Scientist: The target is a helix-turn-helix domain-containing protein from Acidaminococcaceae.

Target sequence: MSIGERIRQRRENLQMSQDELAQLLGYKSRSSVAKIEKDGRGLPQNKIAEIAKYLHTTPAYIMGWEHEEEQAYYINPETAKLAQEIHDDPELRILMDASRDLEPEDIKFVVDLVKKLKLKERGDHAD

Starting binder sequence: SLSQKEMETIYKVASRIALAAIAITRERGGDKELIRKIIQSVKEIREAVKKGESPADAVLKFAHLLEDNNLEEAIEEVFNQ

Co-folded model of the target and the binder:
Amino acid sequence: MSIGERIRQRRENLQMSQDELAQLLGYKSRSSVAKIEKDGRGLPQNKIAEIAKYLHTTPAYIMGWEHEEEQAYYINPETAKLAQEIHDDPELRILMDASRDLEPEDIKFVVDLVKKLKLKERGDHAD
Amino acid sequence: SLSQKEMETIYKVASRIALAAIAITRERGGDKELIRKIIQSVKEIREAVKKGESPADAVLKFAHLLEDNNLEEAIEEVFNQ
């Protein structure tokens, strides 16, 4: 679903007309909203935030982000803030990109490995 | 010895745990020096993996950093997601 289609669907779910949304956004006619709903790909970030405000949703929902970070946006405000900072911080972005495709088995493997390493660390000099 | 896939998995998991630990640290008041140490610890894991060297020592250092700063809940948070 495109950005424009998400805007249209959310507006219709609120039973809001294109004219009403245009008025909220400071446009003179509904044709500006119709263009946005047809092709929303060029919207500035501040305009996306304004649209999300009036549609009672989030910029992340409007953008169609389907990553685990998007779920964190709604559940934990500090995690949502960190996810936004990840976009702007190269070091945090590297961590996010590296961790993108984890399986539960991968996590268990590393946890078990660390337990073994700690046991070995305590017992290495028992000879 | 660790395979290439196992070393890459270690780096991926450490990166996810580091993000959780950073989120927790920000919630506690945003200790910038601790956040920098967390990032640096994972960088050391990445560098070992890139060189084809065992990341075991870097992984232990990362684990101790979390334990020393009461961040073990980051591991549990990632495990339970």

Colleague: Every structure and outcome here comes from computational prediction, with nothing measured in an assay.

Scientist: Arg26, in the binder's first helix, forms a salt bridge with target Glu85. How would Arg26Lys change engagement?

Colleague: Predicted engagement is about the same. Lysine keeps the bridge and rests against target Leu82, so either positive side chain seems to serve. The starting design remains the incumbent, the best so far.

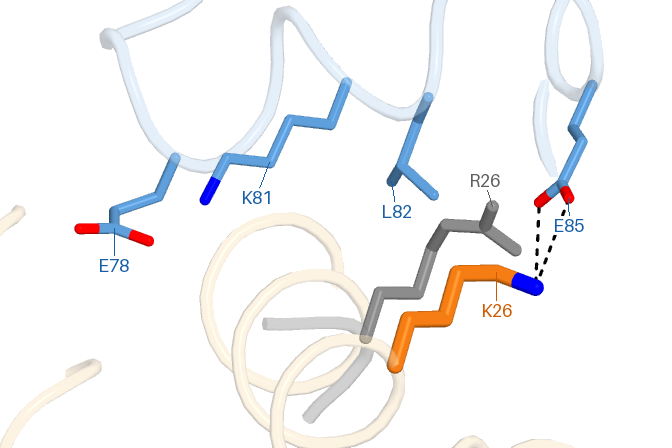
Arg26Lys, with the old side chain gray, the new one orange, and target Glu78, Lys81, Leu82 and Glu85 blue. Throughout, dashed lines are the polar contacts of just the one model drawn; only those that persist from model to model count as bonds in the text.

Scientist: Binder Phe79, in the fourth helix, lies against target Ile107 and Lys108. Is Phe79Asp beneficial, detrimental or neutral?

Colleague: Beneficial, by prediction, and this variant becomes the incumbent. Aspartate touches target Val111 instead, while binder Val59 gains contact with target Leu117. The helices may settle better without the ring, though the contacts offer no clear explanation.

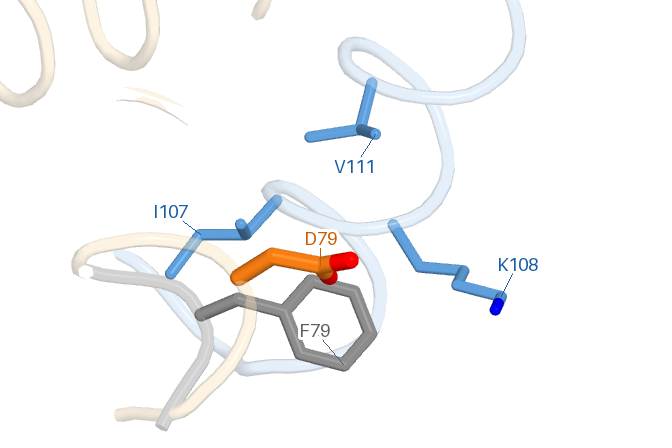
Phe79Asp with target Ile107, Lys108 and Val111.

Scientist: What would you expect from Arg26Lys plus Val42Ile? Binder Arg26 pairs with target Glu85, and Val42, in the second helix, touches target Leu95.

Colleague: Expect roughly unchanged binding. Lysine holds the bridge and isoleucine still meets Leu95, so both appear to preserve the existing chemistry. Neither is kept.

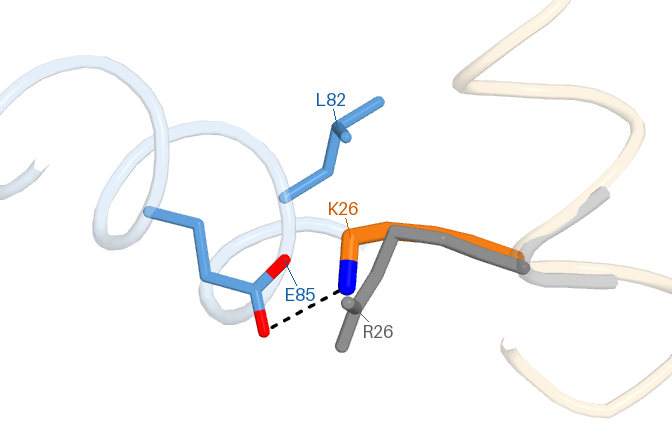
Arg26Lys with target Leu82 and Glu85.

Scientist: Is Val42Tyr, at that same contact with target Leu95, expected to enhance or reduce affinity?

Colleague: It is expected to reduce it greatly, and no reliable bound arrangement emerges. A site that accepts valine or isoleucine probably lacks room for tyrosine's ring.

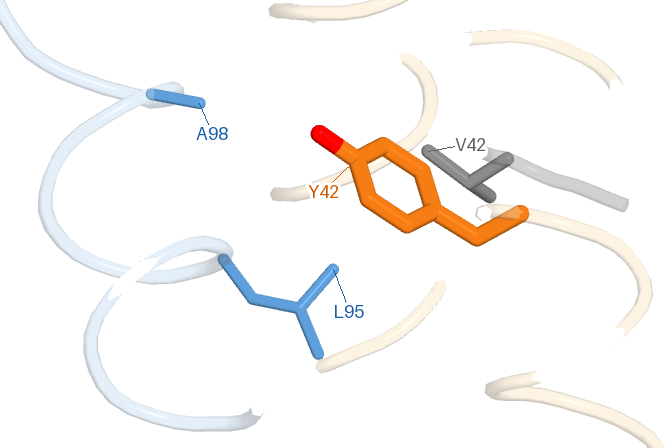
Val42Tyr with target Leu95 and Ala98.

Scientist: Binder Lys12, in the first helix, rests on target Ala98 and Leu102. Is Lys12Ile worth it?

Colleague: Probably not; binding is predicted to fall sharply, and the binder's placement becomes uncertain. Lysine's flexible chain may cover those nonpolar residues while keeping its charge in water, a shape that short, branched isoleucine cannot copy.

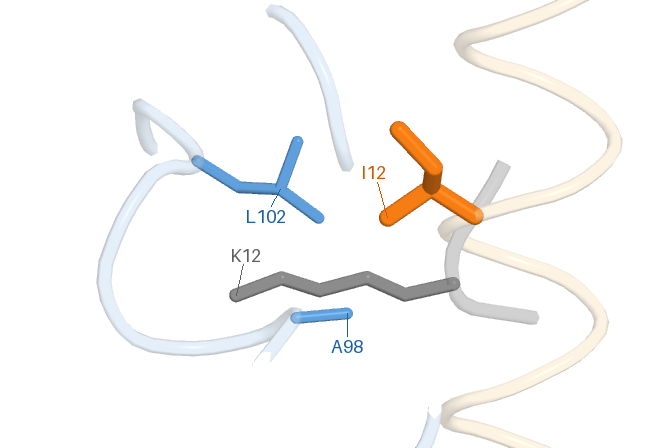
Lys12Ile with target Ala98 and Leu102.

Scientist: Also in that helix, Val13 touches target Leu102, Ile107 and Val110, while Glu27 sits near the like-charged target Glu78. Is Val13Ala with Glu27Tyr likely to strengthen binding?

Colleague: No, the pair is predicted to weaken it. Alanine retains only Val110, tyrosine meets target Tyr73, and binder Lys12 loses its contacts. Lost hydrophobic packing may outweigh any relief from charge repulsion, but the mutations cannot be judged separately.

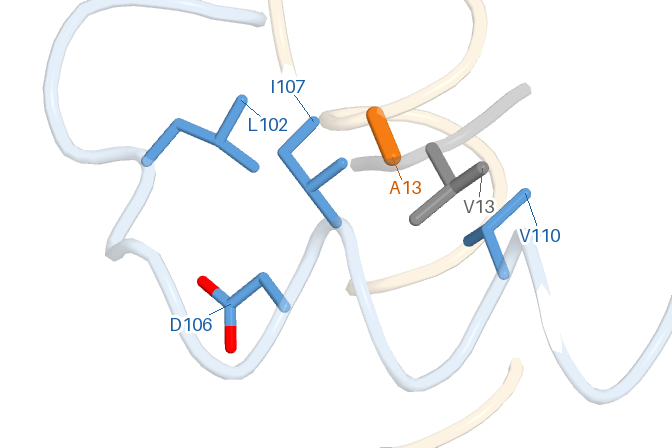
Val13Ala with target Leu102, Asp106, Ile107 and Val110.

Scientist: Binder Ile22, in the first helix, only grazes target Leu82, Leu92 and Leu95. How would Ile22Phe change engagement?

Colleague: It strengthens predicted engagement, and joins Phe79Asp in the new incumbent. The ring nestles against target Leu82, Ile86 and Leu92, probably filling hydrophobic space that isoleucine leaves open. Binder Glu27 also no longer sits close to target Glu78.

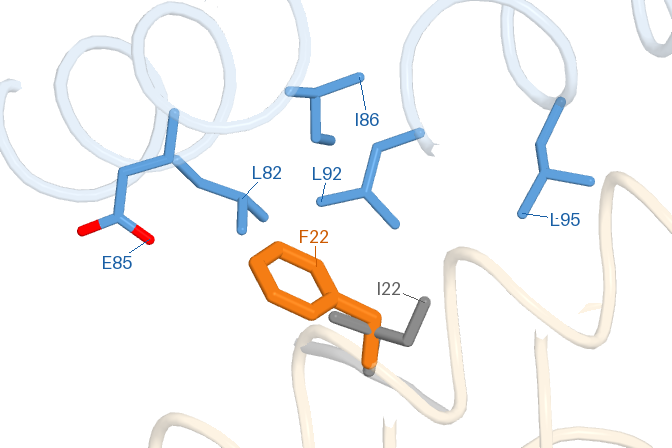
Ile22Phe with target Leu82, Glu85, Ile86, Leu92 and Leu95.

Scientist: Binder Glu6, early in the first helix, leans on target Phe109, and Arg26 bridges to target Glu85. Which label fits Glu6Gln with Arg26Lys?

Colleague: Neutral, in the prediction, so neither is kept. Glutamine still touches Phe109 and lysine still pairs with Glu85. The contact at position 6 apparently needs no charge.

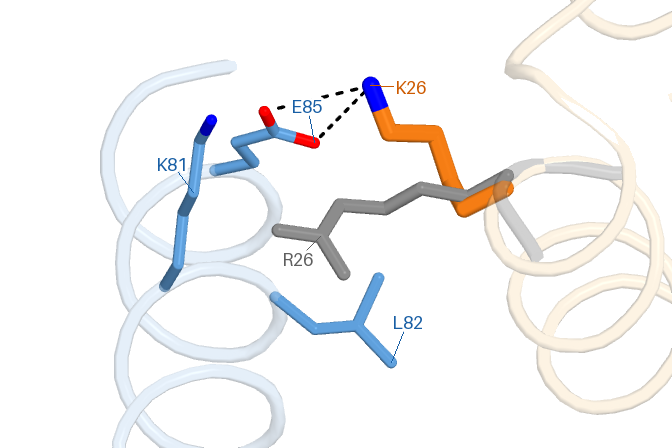
Arg26Lys with target Lys81, Leu82 and Glu85.

Scientist: Binder Arg16, midway along the first helix, hydrogen-bonds to the backbone of target Ser99 and lies against Leu102. What would you expect from Arg16Ile?

Colleague: Expect much weaker binding, with no dependable placement on the target. Isoleucine has neither arginine's reach nor a side-chain hydrogen-bond donor, so an anchor is probably lost.

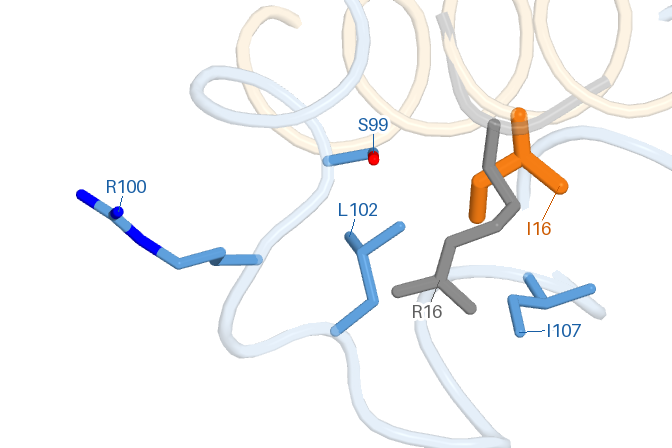
Arg16Ile laid onto the earlier design's pose, with target Ser99, Arg100, Leu102 and Ile107.

Scientist: Take Glu6Gln, at the contact with target Phe109, together with Ala58Ser, at a third-helix position with no consistent target contact. Enhancing or reducing?

Colleague: Expected to be neither. Glutamine stays on Phe109, and serine makes no lasting contact either, which probably explains the lack of effect. The incumbent stands.

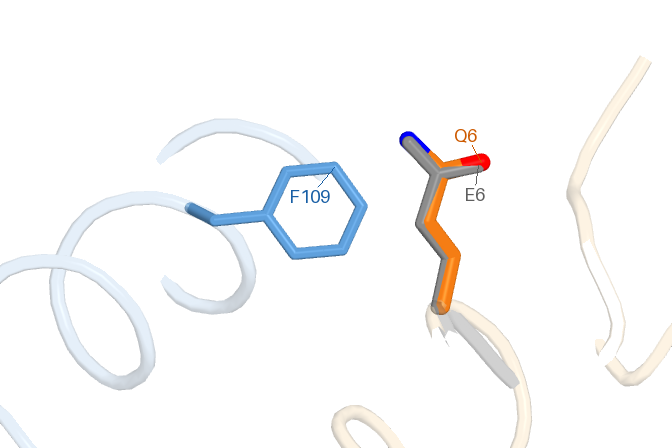
Glu6Gln with target Phe109.

Scientist: Binder Glu67, in the third helix, forms a salt bridge with target Lys118. Is Glu67Met worth considering?

Colleague: Probably not; a large drop in binding is predicted. Methionine touches Lys118 but cannot pair with its charge. Binder Glu6 and Ala56 also lose target Phe109 and Leu117, suggesting that the bridge steadies a wider area.

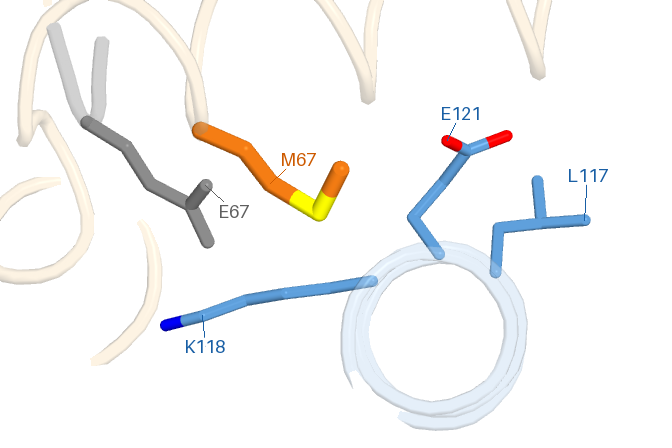
Glu67Met with target Leu117, Lys118 and Glu121.

Scientist: Binder Ala18, in the first helix, just brushes target Leu95. Is Ala18Arg likely to strengthen binding?

Colleague: No, it is predicted to weaken it severely, leaving no convincing bound structure. A light contact need not mean spare room, and arginine probably forces bulk and charge into a tight, nonpolar spot.

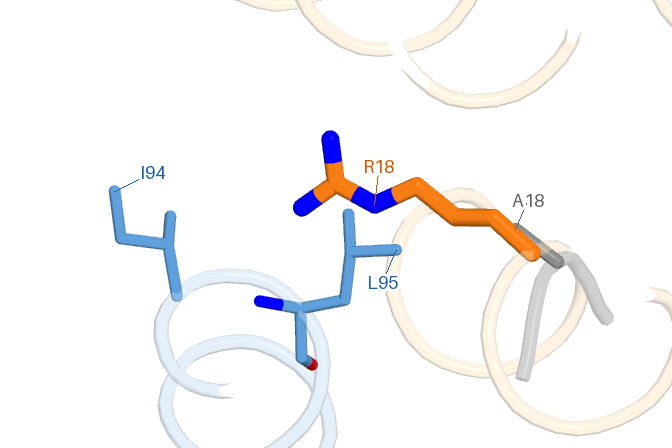
Ala18Arg laid onto the earlier design's pose, with target Ile94 and Leu95.

Scientist: Back at binder Glu67 and its bridge to target Lys118, how would Glu67Leu change engagement?

Colleague: It greatly weakens predicted engagement. Leucine touches Lys118, but the contacts lost with methionine disappear again, as does binder Leu60's contact with Lys118. Hydrophobic packing seems a poor substitute for the negative charge.

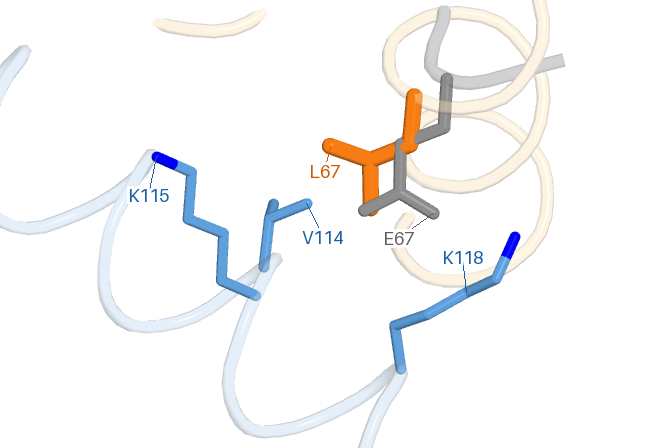
Glu67Leu with target Val114, Lys115 and Lys118, the old binder laid onto the new pose.

Scientist: Binder Arg16 holds the backbone of target Ser99 and touches Leu102. How would you label Arg16Trp?

Colleague: Strongly detrimental, by prediction. Tryptophan keeps Leu102 but loses the hydrogen bond, and the binder shifts. Taken with the isoleucine result, this suggests that the site needs arginine's long polar reach more than nonpolar bulk.

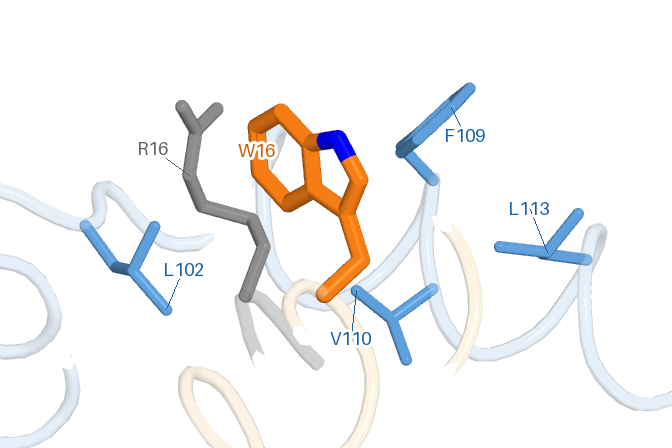
Arg16Trp with target Leu102, Phe109, Val110 and Leu113, the old binder laid onto the new pose.

Scientist: Binder Ser15, in the first helix, sits against target Leu95. What would you expect from Ser15Glu?

Colleague: Expect far weaker binding. Glutamate meets target Ala98 instead, while binder Tyr11 loses Ala98 and binder Leu19 loses target Ile86. A longer, charged side chain probably disrupts this close hydrophobic fit.

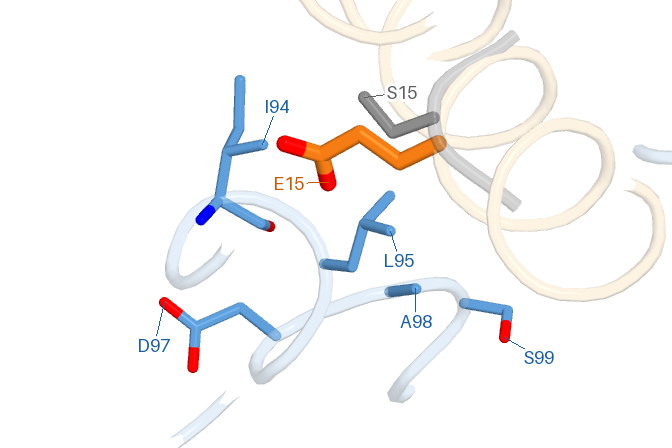
Ser15Glu with target Ile94, Leu95, Asp97, Ala98 and Ser99.

Scientist: One turn along, binder Leu19 contacts target Ile86, Leu95 and Met96. Is Leu19Gln expected to enhance or reduce affinity?

Colleague: It is expected to reduce it substantially. Glutamine hydrogen-bonds to the backbone of Met96, but the binder moves and its Phe22 loses target Leu82 and Leu92. The new bond apparently cannot repay the lost hydrophobic packing.

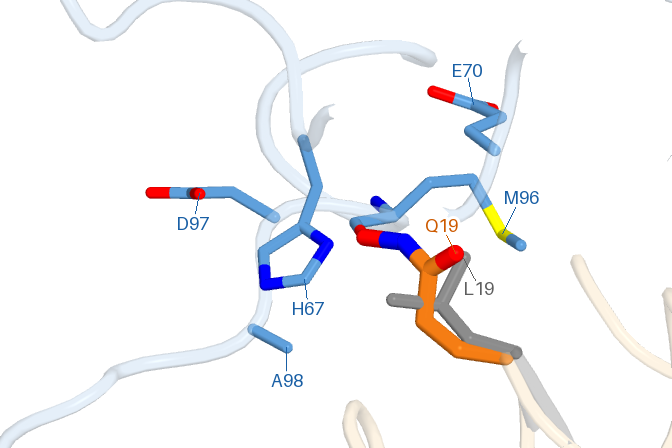
Leu19Gln with target His67, Glu70, Met96, Asp97 and Ala98, the old binder laid onto the new pose.

Scientist: What about Ser15Ala with Glu67Asp, where the binder meets target Leu95 and bridges to target Lys118, respectively? Worth it?

Colleague: Probably, yes. A gain in binding is predicted, and both enter the incumbent. Alanine stays on Leu95, aspartate keeps the bridge, and binder Arg36 gains salt bridges with target Asp89 and Glu91. A small nonpolar residue may suit Leu95 while the shorter acid preserves the charge pair, but neither mutation can take sole credit.

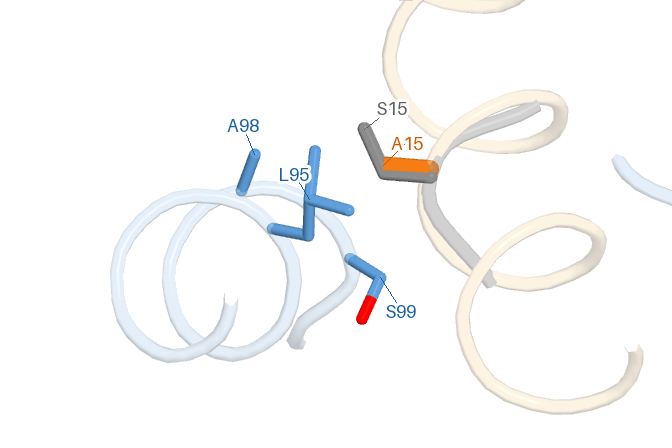
Ser15Ala with target Leu95, Ala98 and Ser99.

Scientist: Binder Lys43, in the second helix, forms a salt bridge with target Glu91. Is Lys43Phe likely to strengthen binding?

Colleague: No, much weaker binding is predicted. The ring touches target Glu91, Ile94 and Leu95, but the bridge is gone and binder Asp79 loses target Val111. Charge pairing seems more valuable here than added nonpolar contact.

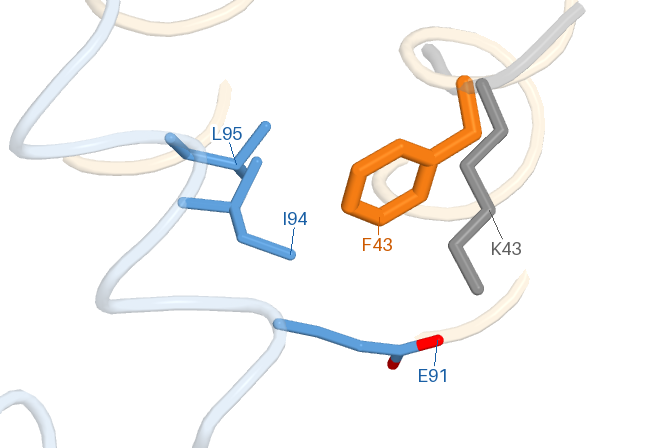
Lys43Phe with target Glu91, Ile94 and Leu95.

Scientist: Binder Thr9, in the first helix, rests against target Asp106. How would Thr9His change engagement?

Colleague: It weakens predicted engagement, so threonine stays. Histidine still touches Asp106, and binder Glu76 and Asp79 even gain salt bridges with target Lys115. These contacts do not account for the decline.

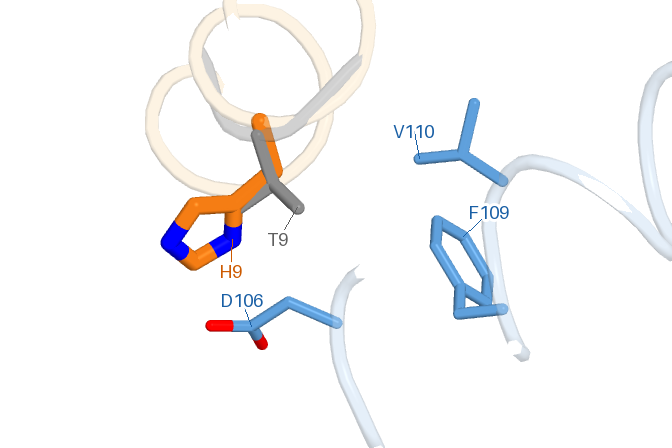
Thr9His with target Asp106, Phe109 and Val110.

Scientist: Which design is best overall?

Colleague: The one carrying Ser15Ala, Ile22Phe, Glu67Asp and Phe79Asp. It is predicted to bind far better than the starting design, with a confidently modelled interface.

Final binder sequence: SLSQKEMETIYKVAARIALAAFAITRERGGDKELIRKIIQSVKEIREAVKKGESPADAVLKFAHLLDDNNLEEAIEEVDNQ

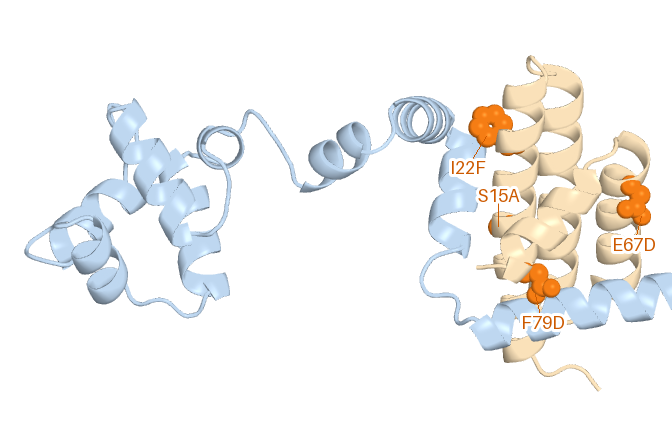
The whole final complex, with the target pale blue, the binder pale orange, and side chains that differ from the start as orange spheres.

Scientist: What does this target want from a binder?

Colleague: The predictions favor a closely fitted hydrophobic surface, carried largely by the binder's first helix. Phe22 and Leu19 cover the target patch of Leu82, Ile86, Leu92, Leu95 and Met96, while Val13 meets target Leu102, Ile107 and Val110. Around target Leu95, they favor small residues at binder positions 15 and 18, and valine or isoleucine at 42.

They also favor specific polar partners: binder Arg16 for the backbone of target Ser99, Lys43 for target Glu91, arginine or lysine at 26 for target Glu85, and an acid at 67 for target Lys118. Binder Arg36 adds bridges to target Asp89 and Glu91. Lysine is preferred over isoleucine at binder position 12, threonine over histidine at 9, and aspartate over phenylalanine at 79.

The changes to avoid, by these predictions, are crowding target Leu95 with bulky or charged side chains, making binder position 19 polar, and trading the polar anchors at 16, 43 or 67 for hydrophobic contact.